# Side-chain replacements in a nanobody against a Blautia PTS EIIB protein

The target is a PTS EIIB type-1 domain-containing protein from Blautia.

Target sequence: MREKRISKEIDFKEMAQAFLEGAGGRENIISCYNCITRLRLKVKEHTAVDEEKIKDSGAAAVFWPEADLLHIVLGPQVFDVAREMKKLMEK

Starting nanobody, numbered sequentially along the chain: EVQLVESGGGLVQPGGSLTLSCAASGSISAIDAWAWYRQAPGKKRELVAGIFRGGSIDYADSVKGRFTISRDNAKNSVYLQMNSLRAEDTAVYYCAVELSDENGTMHWGQGTLVTVSS

Predicted starting complex, target first:
Amino acid sequence: MREKRISKEIDFKEMAQAFLEGAGGRENIISCYNCITRLRLKVKEHTAVDEEKIKDSGAAAVFWPEADLLHIVLGPQVFDVAREMKKLMEK
Amino acid sequence: EVQLVESGGGLVQPGGSLTLSCAASGSISAIDAWAWYRQAPGKKRELVAGIFRGGSIDYADSVKGRFTISRDNAKNSVYLQMNSLRAEDTAVYYCAVELSDENGTMHWGQGTLVTVSS
């Protein structure tokens, strides 16, 4: 591990925390799960979502298939990020 | 519309090997990622391995070093090479794809049973 600092620059806990905050906080999230490339969040208030924070925190893209359905495109990282999101949602 | 057909499941002894195959047909140009999932009796369906349009690959920790996902673009197929099989790998294995549309639509195969038992 002493060789490189890359693993510390890819901190899935920090990404999940940023996505949770960007989605309007735990209180704004009705459900959260992932598919192969995306986190999929159902939210209470679309307007509480800070899309720029989400994009700045590692999302490749953000889509809204429905007014209350937020997709955060992450590609291969989604599985690790979703694991951390699950921990945060399970208070 | 995308259709997926899995094959290659069966009964194998612990330590053995199997190769699963999944052939895709239909509107395959829209596929962003391919994955193998599995579901053991009484458990939730879980990711095993994924391969992405850009070539990146990911594995569940429980199968790293033992399973290999690969893709043959000419045959529109994905494969899962399973080595050093254990009893806990017993499950129905599903091929899945995610489309590039705004909805990220998921399509699933019918499943193929892998049983690892003496």
């Amino acid at each position: 591990m002493r060789e490189k600092r890359i693993s510390k620059e890819i901190d899935f806990k920090e990404m999940a925390q940023a996505f949770l905050e960007g989605a309007g906080g735990r209180e704004n999230i009705i459900s959260c799960y992932n598919c192969i490339t995306r986190l999929r969040l159902k939210v209470k208030e679309h307007t509480a979502v800070d899309e720029e924070k989400i994009k700045d925190s590692g999302a490749a893209a953000v889509f809204w298939p429905e007014a209350d359905l937020l997709h955060i495109v992450l590609g291969p990282q989604v599985f690790d990020v979703a694991r951390e999101m699950k921990k945060l949602m399970e208070k | 519309e995308v259709q997926l057909v899995e094959s290659g499941g069966g009964l194998v002894q612990p330590g053995g090997s199997l190769t699963l195959s999944c052939a895709a047909s239909g509107s395959i140009s829209a596929i962003d990622a391919w994955a193998w999932y599995r579901q053991a009796p009484g458990k939730k369906r879980e990711l095993v391995a994924g391969i992405f349009r850009g070539g990146s690959i990911d594995y569940a920790d429980s199968v790293k070093g033992r399973f290999t996902i690969s893709r043959d673009n000419a045959k529109n197929s994905v494969y899962l090479q399973m080595n050093s099989l254990r009893a806990e790998d017993t499950a129905v294995y599903y091929c899945a794809v995610e489309l590039s549309d705004e909805n990220g639509t998921m399509h699933w195969g019918q499943g193929t049973l892998v049983t690892v038992s003496s």

Every structure and binding outcome here comes from prediction, with nothing measured.

## Step 1: M106Y

With M106Y, the binder is predicted to hold the target about as tightly as before. Met106 in CDR3 lies against the target's Cys35 and Ile36, and tyrosine keeps only the Cys35 contact. Elsewhere, binder Tyr37 meets target Phe79, while binder Ser56 leaves target Pro76. The gains and losses may cancel, and the starting design remains the parent sequence.

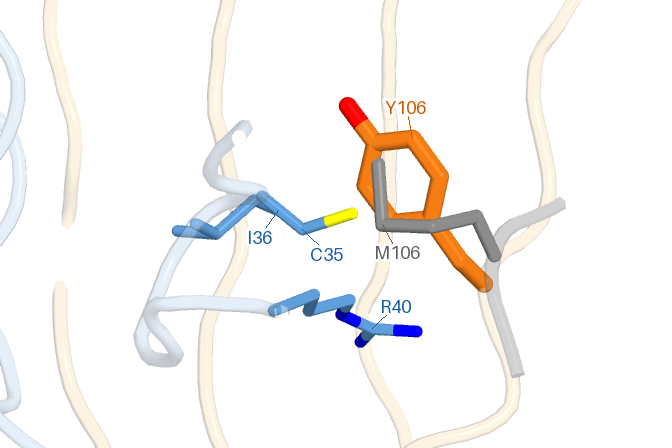
M106Y beside target Cys35, Ile36 and Arg40, with the old side chain gray, the new one orange and the target's residues blue. Here and below, any dashes link polar atoms that lie close in one sampled model; the text goes by what most predictions agree on, which may be fewer bonds.

## Step 2: E102A

The E102A variant is modelled to engage the target about as strongly as the parent sequence. Glu102 in CDR3 touches target Phe63 and hydrogen-bonds through its backbone to target Arg38. Alanine does the same, which suggests that the carboxylate contributes little here. The replacement is not kept.

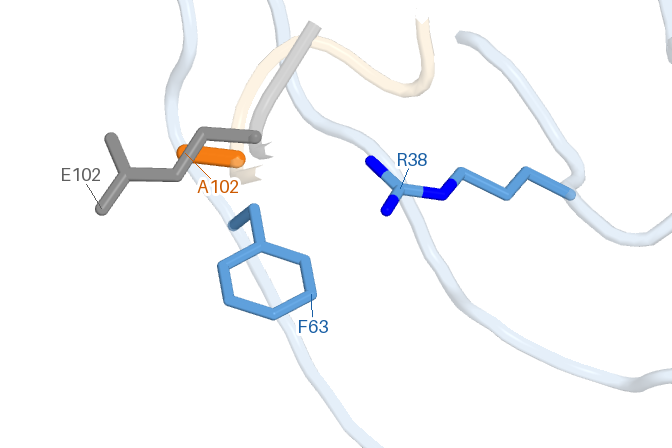
E102A with target Arg38 and Phe63.

## Step 3: F52Y+E98P+S100Q

F52Y+E98P+S100Q seems to diminish predicted affinity sharply. In the parent sequence, Glu98 of CDR3 rests against target Ile36 and Thr37, hydrogen-bonds to their backbone and to the Thr37 side chain, and forms salt bridges with target Arg38 and Arg40. Phe52 of CDR2 covers the target's Ile36, Thr37, Gly75 and Pro76, while binder Ser100 only grazes Arg38.

The variant cannot be placed reliably on the target. Proline could supply none of the glutamate's polar side-chain interactions, making it the natural suspect, but this step does not separate the replacements.

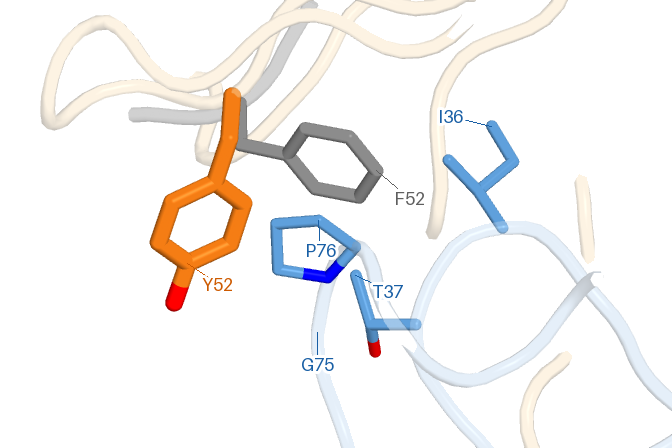
F52Y, overlaid on the parent's pose, with target Ile36, Thr37, Gly75 and Pro76.

## Step 4: W34V+E98W+S100D

In the computational screen, W34V+E98W+S100D is predicted to weaken binding greatly, and no dependable pose emerges. Binder Trp34 and Ser100 make only glancing contact with target Ile36 and Arg38, respectively, so the obvious loss is again the Glu98 network. An aspartate nearby at position 100 does not rescue the combination. Removing the large Trp34 could also disturb the nanobody's own packing.

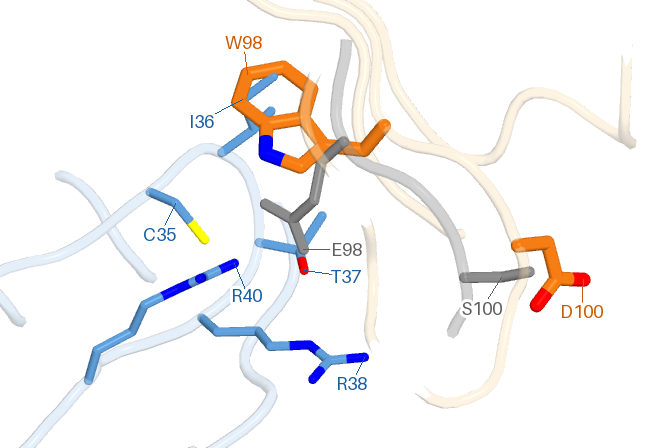
E98W+S100D, overlaid on the parent's pose, with target Cys35, Ile36, Thr37, Arg38 and Arg40.

## Step 5: G104Y

With G104Y, the binder is expected to hold the target less tightly. Gly104 in CDR3 makes a backbone hydrogen bond to target Arg40, whereas the tyrosine variant has no trustworthy placement. Glycine allows close approaches and backbone angles that other residues find costly, and the loop may rely on either.

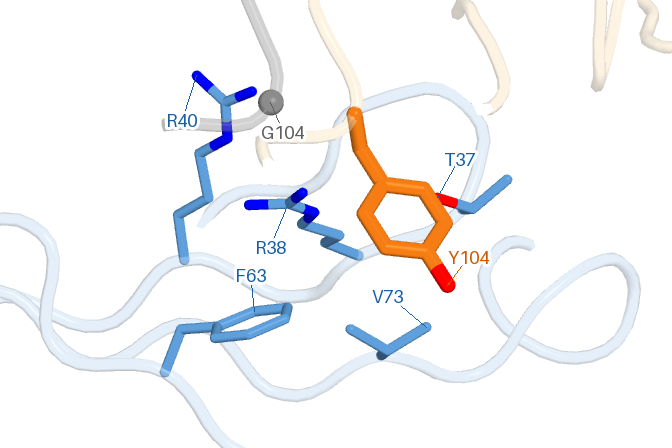
G104Y among target Thr37, Arg38, Arg40, Phe63 and Val73.

## Step 6: A33S+F52W+G104I

The A33S+F52W+G104I variant is computed to engage the target less strongly than the parent sequence, and its pose is uncertain. Ala33 of CDR1, which sits against target Ile36, becomes more polar, while the ring at binder position 52 grows and Gly104 gains a branched side chain. Losing the glycine would fit the previous step, though any of these could contribute.

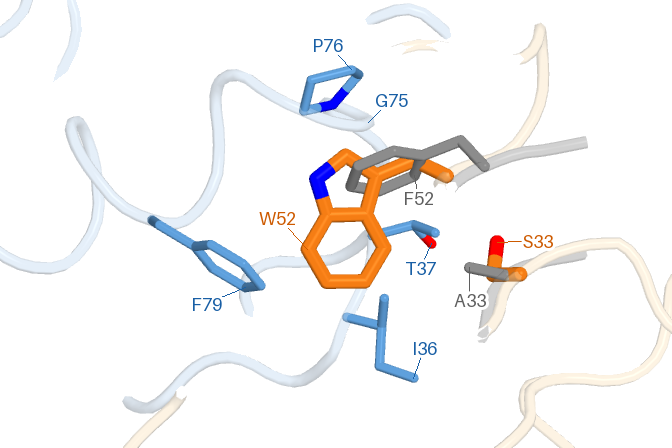
A33S+F52W, overlaid on the parent's pose, with target Ile36, Thr37, Gly75, Pro76 and Phe79.

## Step 7: E98L

E98L seems to cut predicted affinity severely, leaving no reliable bound arrangement. This time binder Glu98 is tested alone. Leucine has comparable bulk, but its side chain can neither hydrogen-bond to the target's Ile36–Thr37 loop nor pair with Arg38 and Arg40. I infer that this site needs the carboxylate's chemistry, beyond simply being filled.

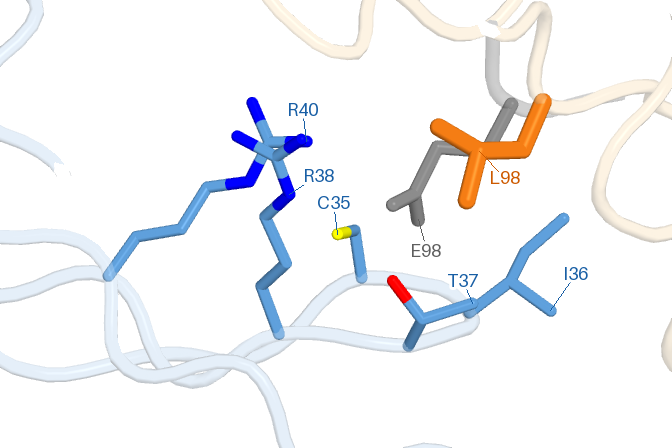
E98L, overlaid on the parent's pose, with target Cys35, Ile36, Thr37, Arg38 and Arg40.

## Step 8: F52Y

In the screen, F52Y is predicted to leave binding essentially unchanged. Tyrosine retains the phenylalanine's contacts with target Ile36, Thr37 and Pro76, giving up Gly75. The hydroxyl appears tolerated without being useful, so Phe52 stays. This also makes F52Y an unlikely sole cause of the loss in step 3.

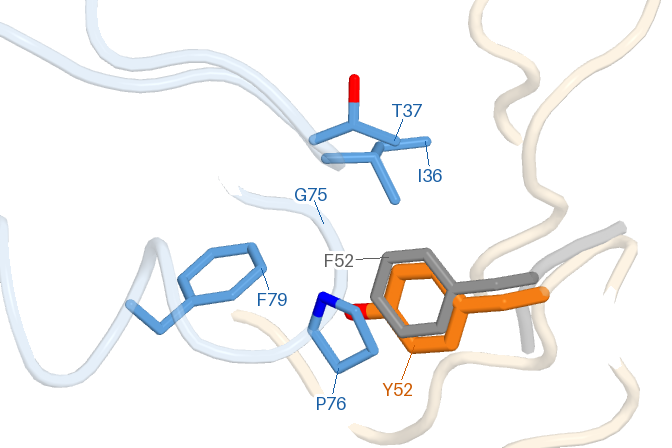
F52Y with target Ile36, Thr37, Gly75, Pro76 and Phe79.

## Step 9: F52V+S56L+E98V

With F52V+S56L+E98V, the binder is predicted to hold the target far less tightly. Valine shortens the broad contact surface of binder Phe52, leucine enlarges Ser56 beside target Pro76, and the Glu98 carboxylate disappears. The model is too uncertain to show new contacts. Given step 7, losing Glu98 could be enough, so we learn little about the CDR2 replacements.

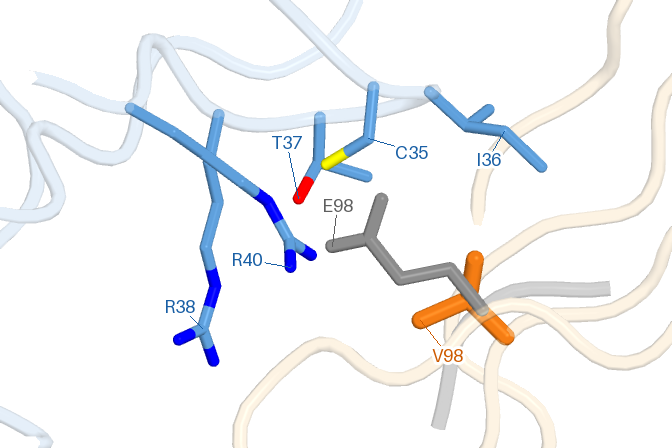
E98V, overlaid on the parent's pose, with target Cys35, Ile36, Thr37, Arg38 and Arg40.

## Step 10: F52N+E98Y+E102K

The F52N+E98Y+E102K variant is modelled to engage the target less strongly than the parent sequence, with no well-defined pose. The binder loses its Phe52 ring and Glu98 charge, and gains a lysine near the positive Arg38 of the target. Each change is plausibly unfavorable. The contacts do not explain why the drop is smaller than in the earlier variants lacking Glu98.

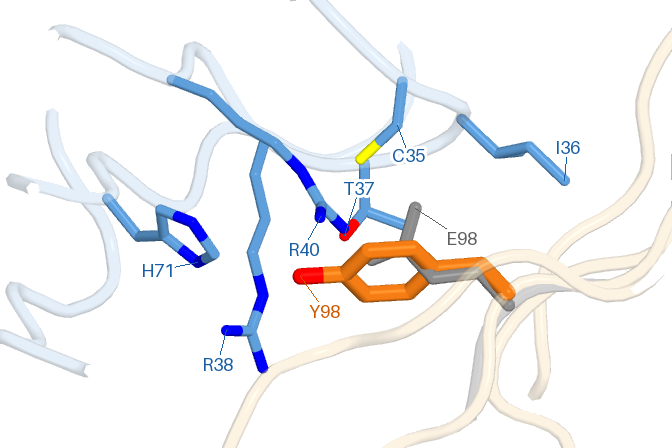
E98Y, overlaid on the parent's pose, with target Cys35, Ile36, Thr37, Arg38, Arg40 and His71.

## Step 11: E102P

E102P seems to leave predicted affinity intact. Proline preserves the backbone hydrogen bond to target Arg38 but loses the contact with target Phe63. Since proline has no amide hydrogen, that bond presumably uses its carbonyl oxygen. The position tolerates even a constrained backbone, though the parent sequence stays as it is.

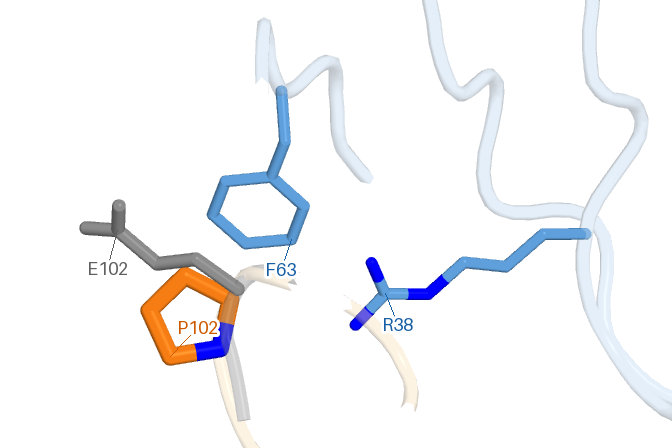
E102P with target Arg38 and Phe63.

## Step 12: G104W

In the screen, G104W is predicted to weaken binding. As with tyrosine, the complex is too poorly defined to say whether the binder's backbone still reaches target Arg40. A second aromatic with the same outcome supports the idea that this part of CDR3 has little room for bulk, or depends on glycine's flexibility.

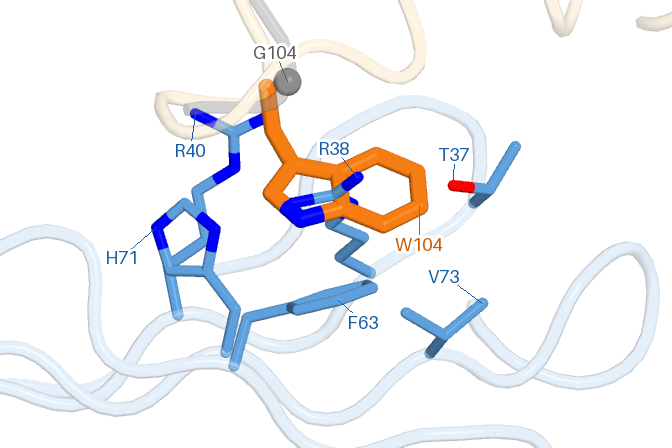
G104W, overlaid on the parent's pose, with target Thr37, Arg38, Arg40, Phe63, His71 and Val73.

## Step 13: E102I

With E102I, the binder is predicted to hold the target more tightly. Isoleucine keeps the backbone bond to target Arg38 and the contact with Phe63, and in this model extends to the target's Trp64 and Pro65. A branched hydrocarbon probably suits this nonpolar patch better than a charged glutamate, and covers more of it than alanine or proline can. E102I is carried into the parent sequence.

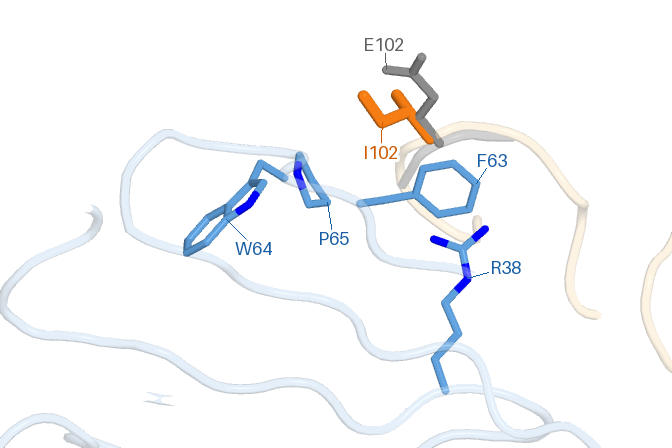
E102I with target Arg38, Phe63, Trp64 and Pro65.

## Step 14: A30S+I57L+V97W

The A30S+I57L+V97W variant is computed to engage the target more strongly than the parent sequence. Binder positions 30 in CDR1 and 57 in CDR2 have no consistent target contact before or after. Val97 in CDR3 just brushes target Ile36, and tryptophan makes no lasting contact there.

The interface therefore does not explain the gain. Better internal support for the loops is conceivable, but no single replacement can take the credit. All three are carried forward.

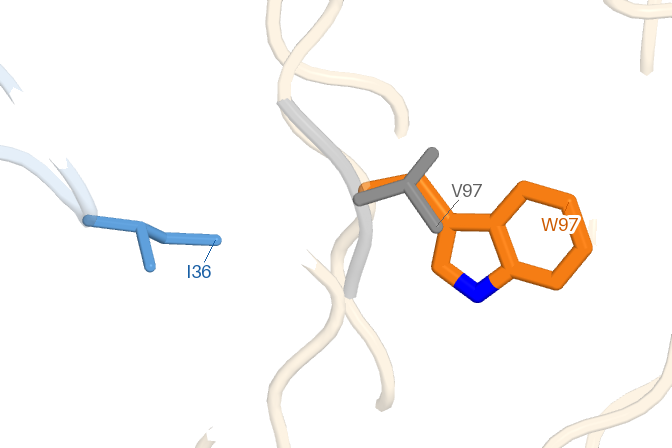
V97W with target Ile36.

## Step 15: A33V+F52Y+D101S

A33V+F52Y+D101S seems to lower predicted affinity greatly relative to the new parent sequence, and yields no credible pose. Valine may crowd target Ile36 where binder Ala33 fits, and serine may unsettle CDR3 where the Asp101 backbone bonds to target Arg38. F52Y alone is neutral in the earlier background, so suspicion leans toward the other two without distinguishing them.

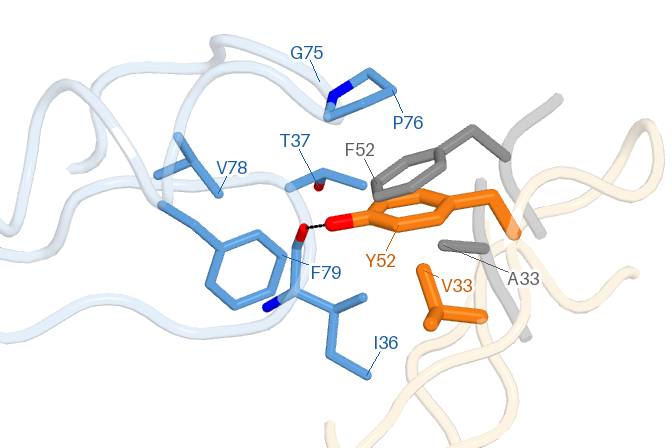
A33V+F52Y with target Ile36, Thr37, Gly75, Pro76, Val78 and Phe79.

## Step 16: D101W

In the screen, D101W is predicted to weaken binding drastically, and the binder's position becomes uncertain. Asp101 bonds to target Arg38 through its backbone, yet its side chain evidently matters. Aspartate may help shape the loop or complement the nearby positive charge, or the indole may simply be too large. A backbone contact does not make a position free to vary.

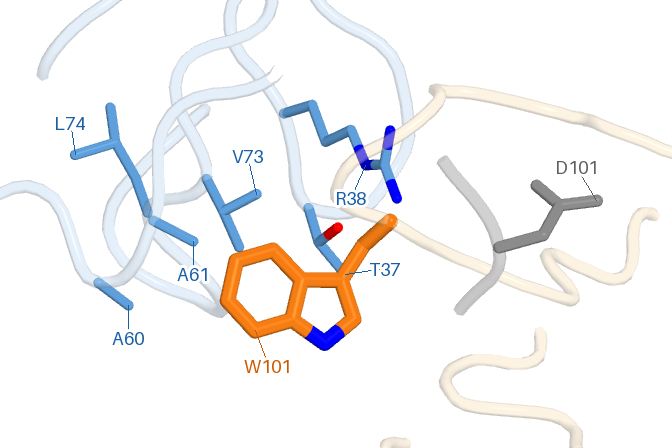
D101W, overlaid on the parent's pose, with target Thr37, Arg38, Ala60, Ala61, Val73 and Leu74.

## Step 17: D58L

With D58L, the binder is expected to hold the target more tightly. In the current parent sequence, Asp58 of CDR2 only skims Phe79 on a target helix, whereas leucine settles against the ring. A nonpolar side chain is likely a better partner for phenylalanine, and avoids the cost of stripping water from a carboxylate. D58L joins the parent sequence.

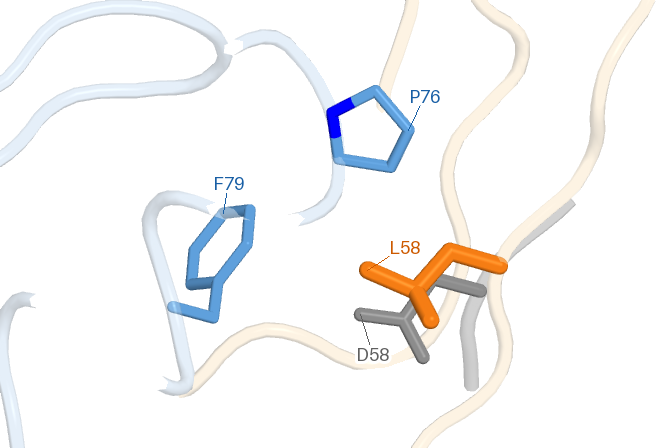
D58L with target Pro76 and Phe79.

## Step 18: F52V+A96Y+G104D

The F52V+A96Y+G104D variant is modelled to engage the target far less strongly than the parent sequence. Several contacts are gained. Binder Tyr96 leans on target Ile36, which alanine scarcely reaches. Binder Asp104 keeps the backbone bond to target Arg40, lies against Arg38 and forms salt bridges with these arginines. Binder Glu98 and Met106 also pick up target Cys35 and Arg40, respectively.

Against this, Val52 retains only Pro76 from the target patch that Phe52 covers, binder Ala35 loses Ile36, and Glu98 loses its salt bridges to Arg38 and Arg40. The new aspartate may compete with Glu98 for the arginines, although the effects cannot be separated. The added contacts apparently do not repay what is lost.

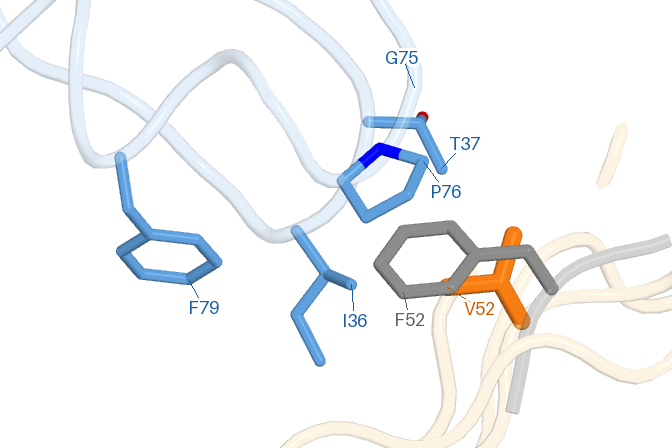
F52V with target Ile36, Thr37, Gly75, Pro76 and Phe79.

## Step 19: I102P+N103Y+M106E

I102P+N103Y+M106E seems to diminish predicted affinity steeply. Binder Pro102 keeps the backbone bond to target Arg38 but gives up Phe63. Binder position 103 trades its backbone bond to target Arg40 for contact with target Pro65 and a hydrogen bond to that residue's backbone. Where Met106 fits against target Cys35 and Ile36, glutamate makes only marginal contact with them and with Arg40.

Binder Glu98 also loses its salt bridge to Arg40. Poorer nonpolar packing and a looser hold on that arginine together offer a plausible explanation, and the variant is set aside.

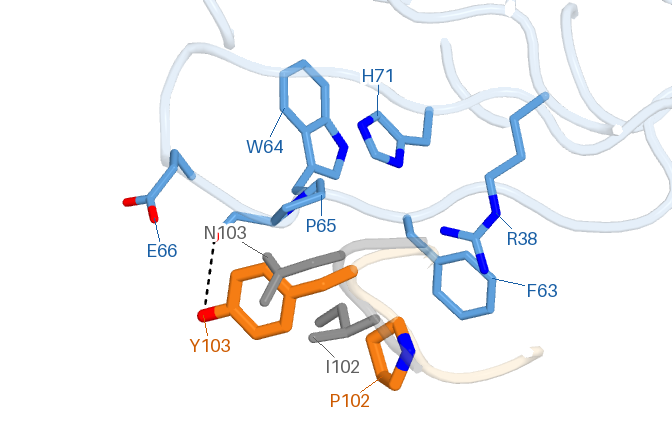
I102P+N103Y with target Arg38, Phe63, Trp64, Pro65, Glu66 and His71.

## The final design and what the target wants

The best design is the parent sequence from step 17, carrying A30S+I57L+D58L+V97W+E102I. It is predicted to bind far better than the start, and its interface is modelled with confidence.

Final sequence: EVQLVESGGGLVQPGGSLTLSCAASGSISSIDAWAWYRQAPGKKRELVAGIFRGGSLLYADSVKGRFTISRDNAKNSVYLQMNSLRAEDTAVYYCAWELSDINGTMHWGQGTLVTVSS

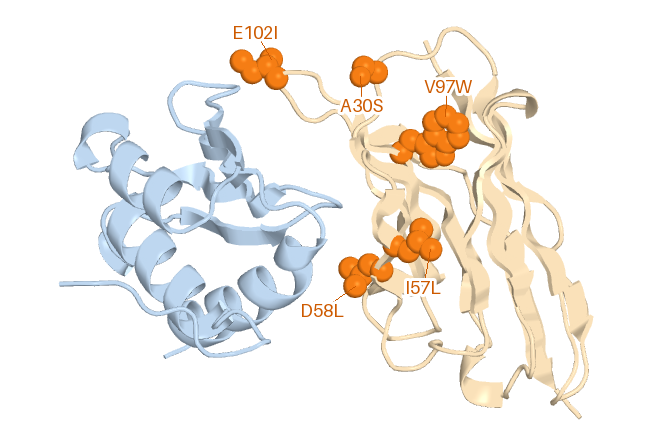
The whole final complex, with the target pale blue, the binder pale orange and the side chains that differ from the start as orange spheres.

Most clearly, the predictions favor glutamate at binder position 98, where it ties the target's Ile36–Thr37 loop to Arg38 and Arg40. Every variant that replaces it or breaks its salt bridges fares worse. The binder's backbone from 101 to 104 holds the same arginines, and the models favor keeping Asp101 and Gly104 and avoiding large aromatics at either position.

Around this polar center, the predictions favor nonpolar surfaces. Target Ile36 is surrounded by binder Ala33, Ala35, Tyr37, Phe52 and Met106, with tyrosine tolerated at 52 or 106. Leucine at 58 joins framework Leu47 against target Phe79. Isoleucine is the best residue tried at 102, beside target Phe63, although its reach to Trp64 and Pro65 does not persist in the final model. Binder Ser30, Leu57 and Trp97 help as a group for unclear reasons, and framework Lys44 lies near target Lys86, a possible repulsion that remains untested.

Overall, the predictions favor improving hydrophobic fit at the target's Phe63 and Phe79, and avoiding changes that gain contacts at the expense of the binder's Glu98 network.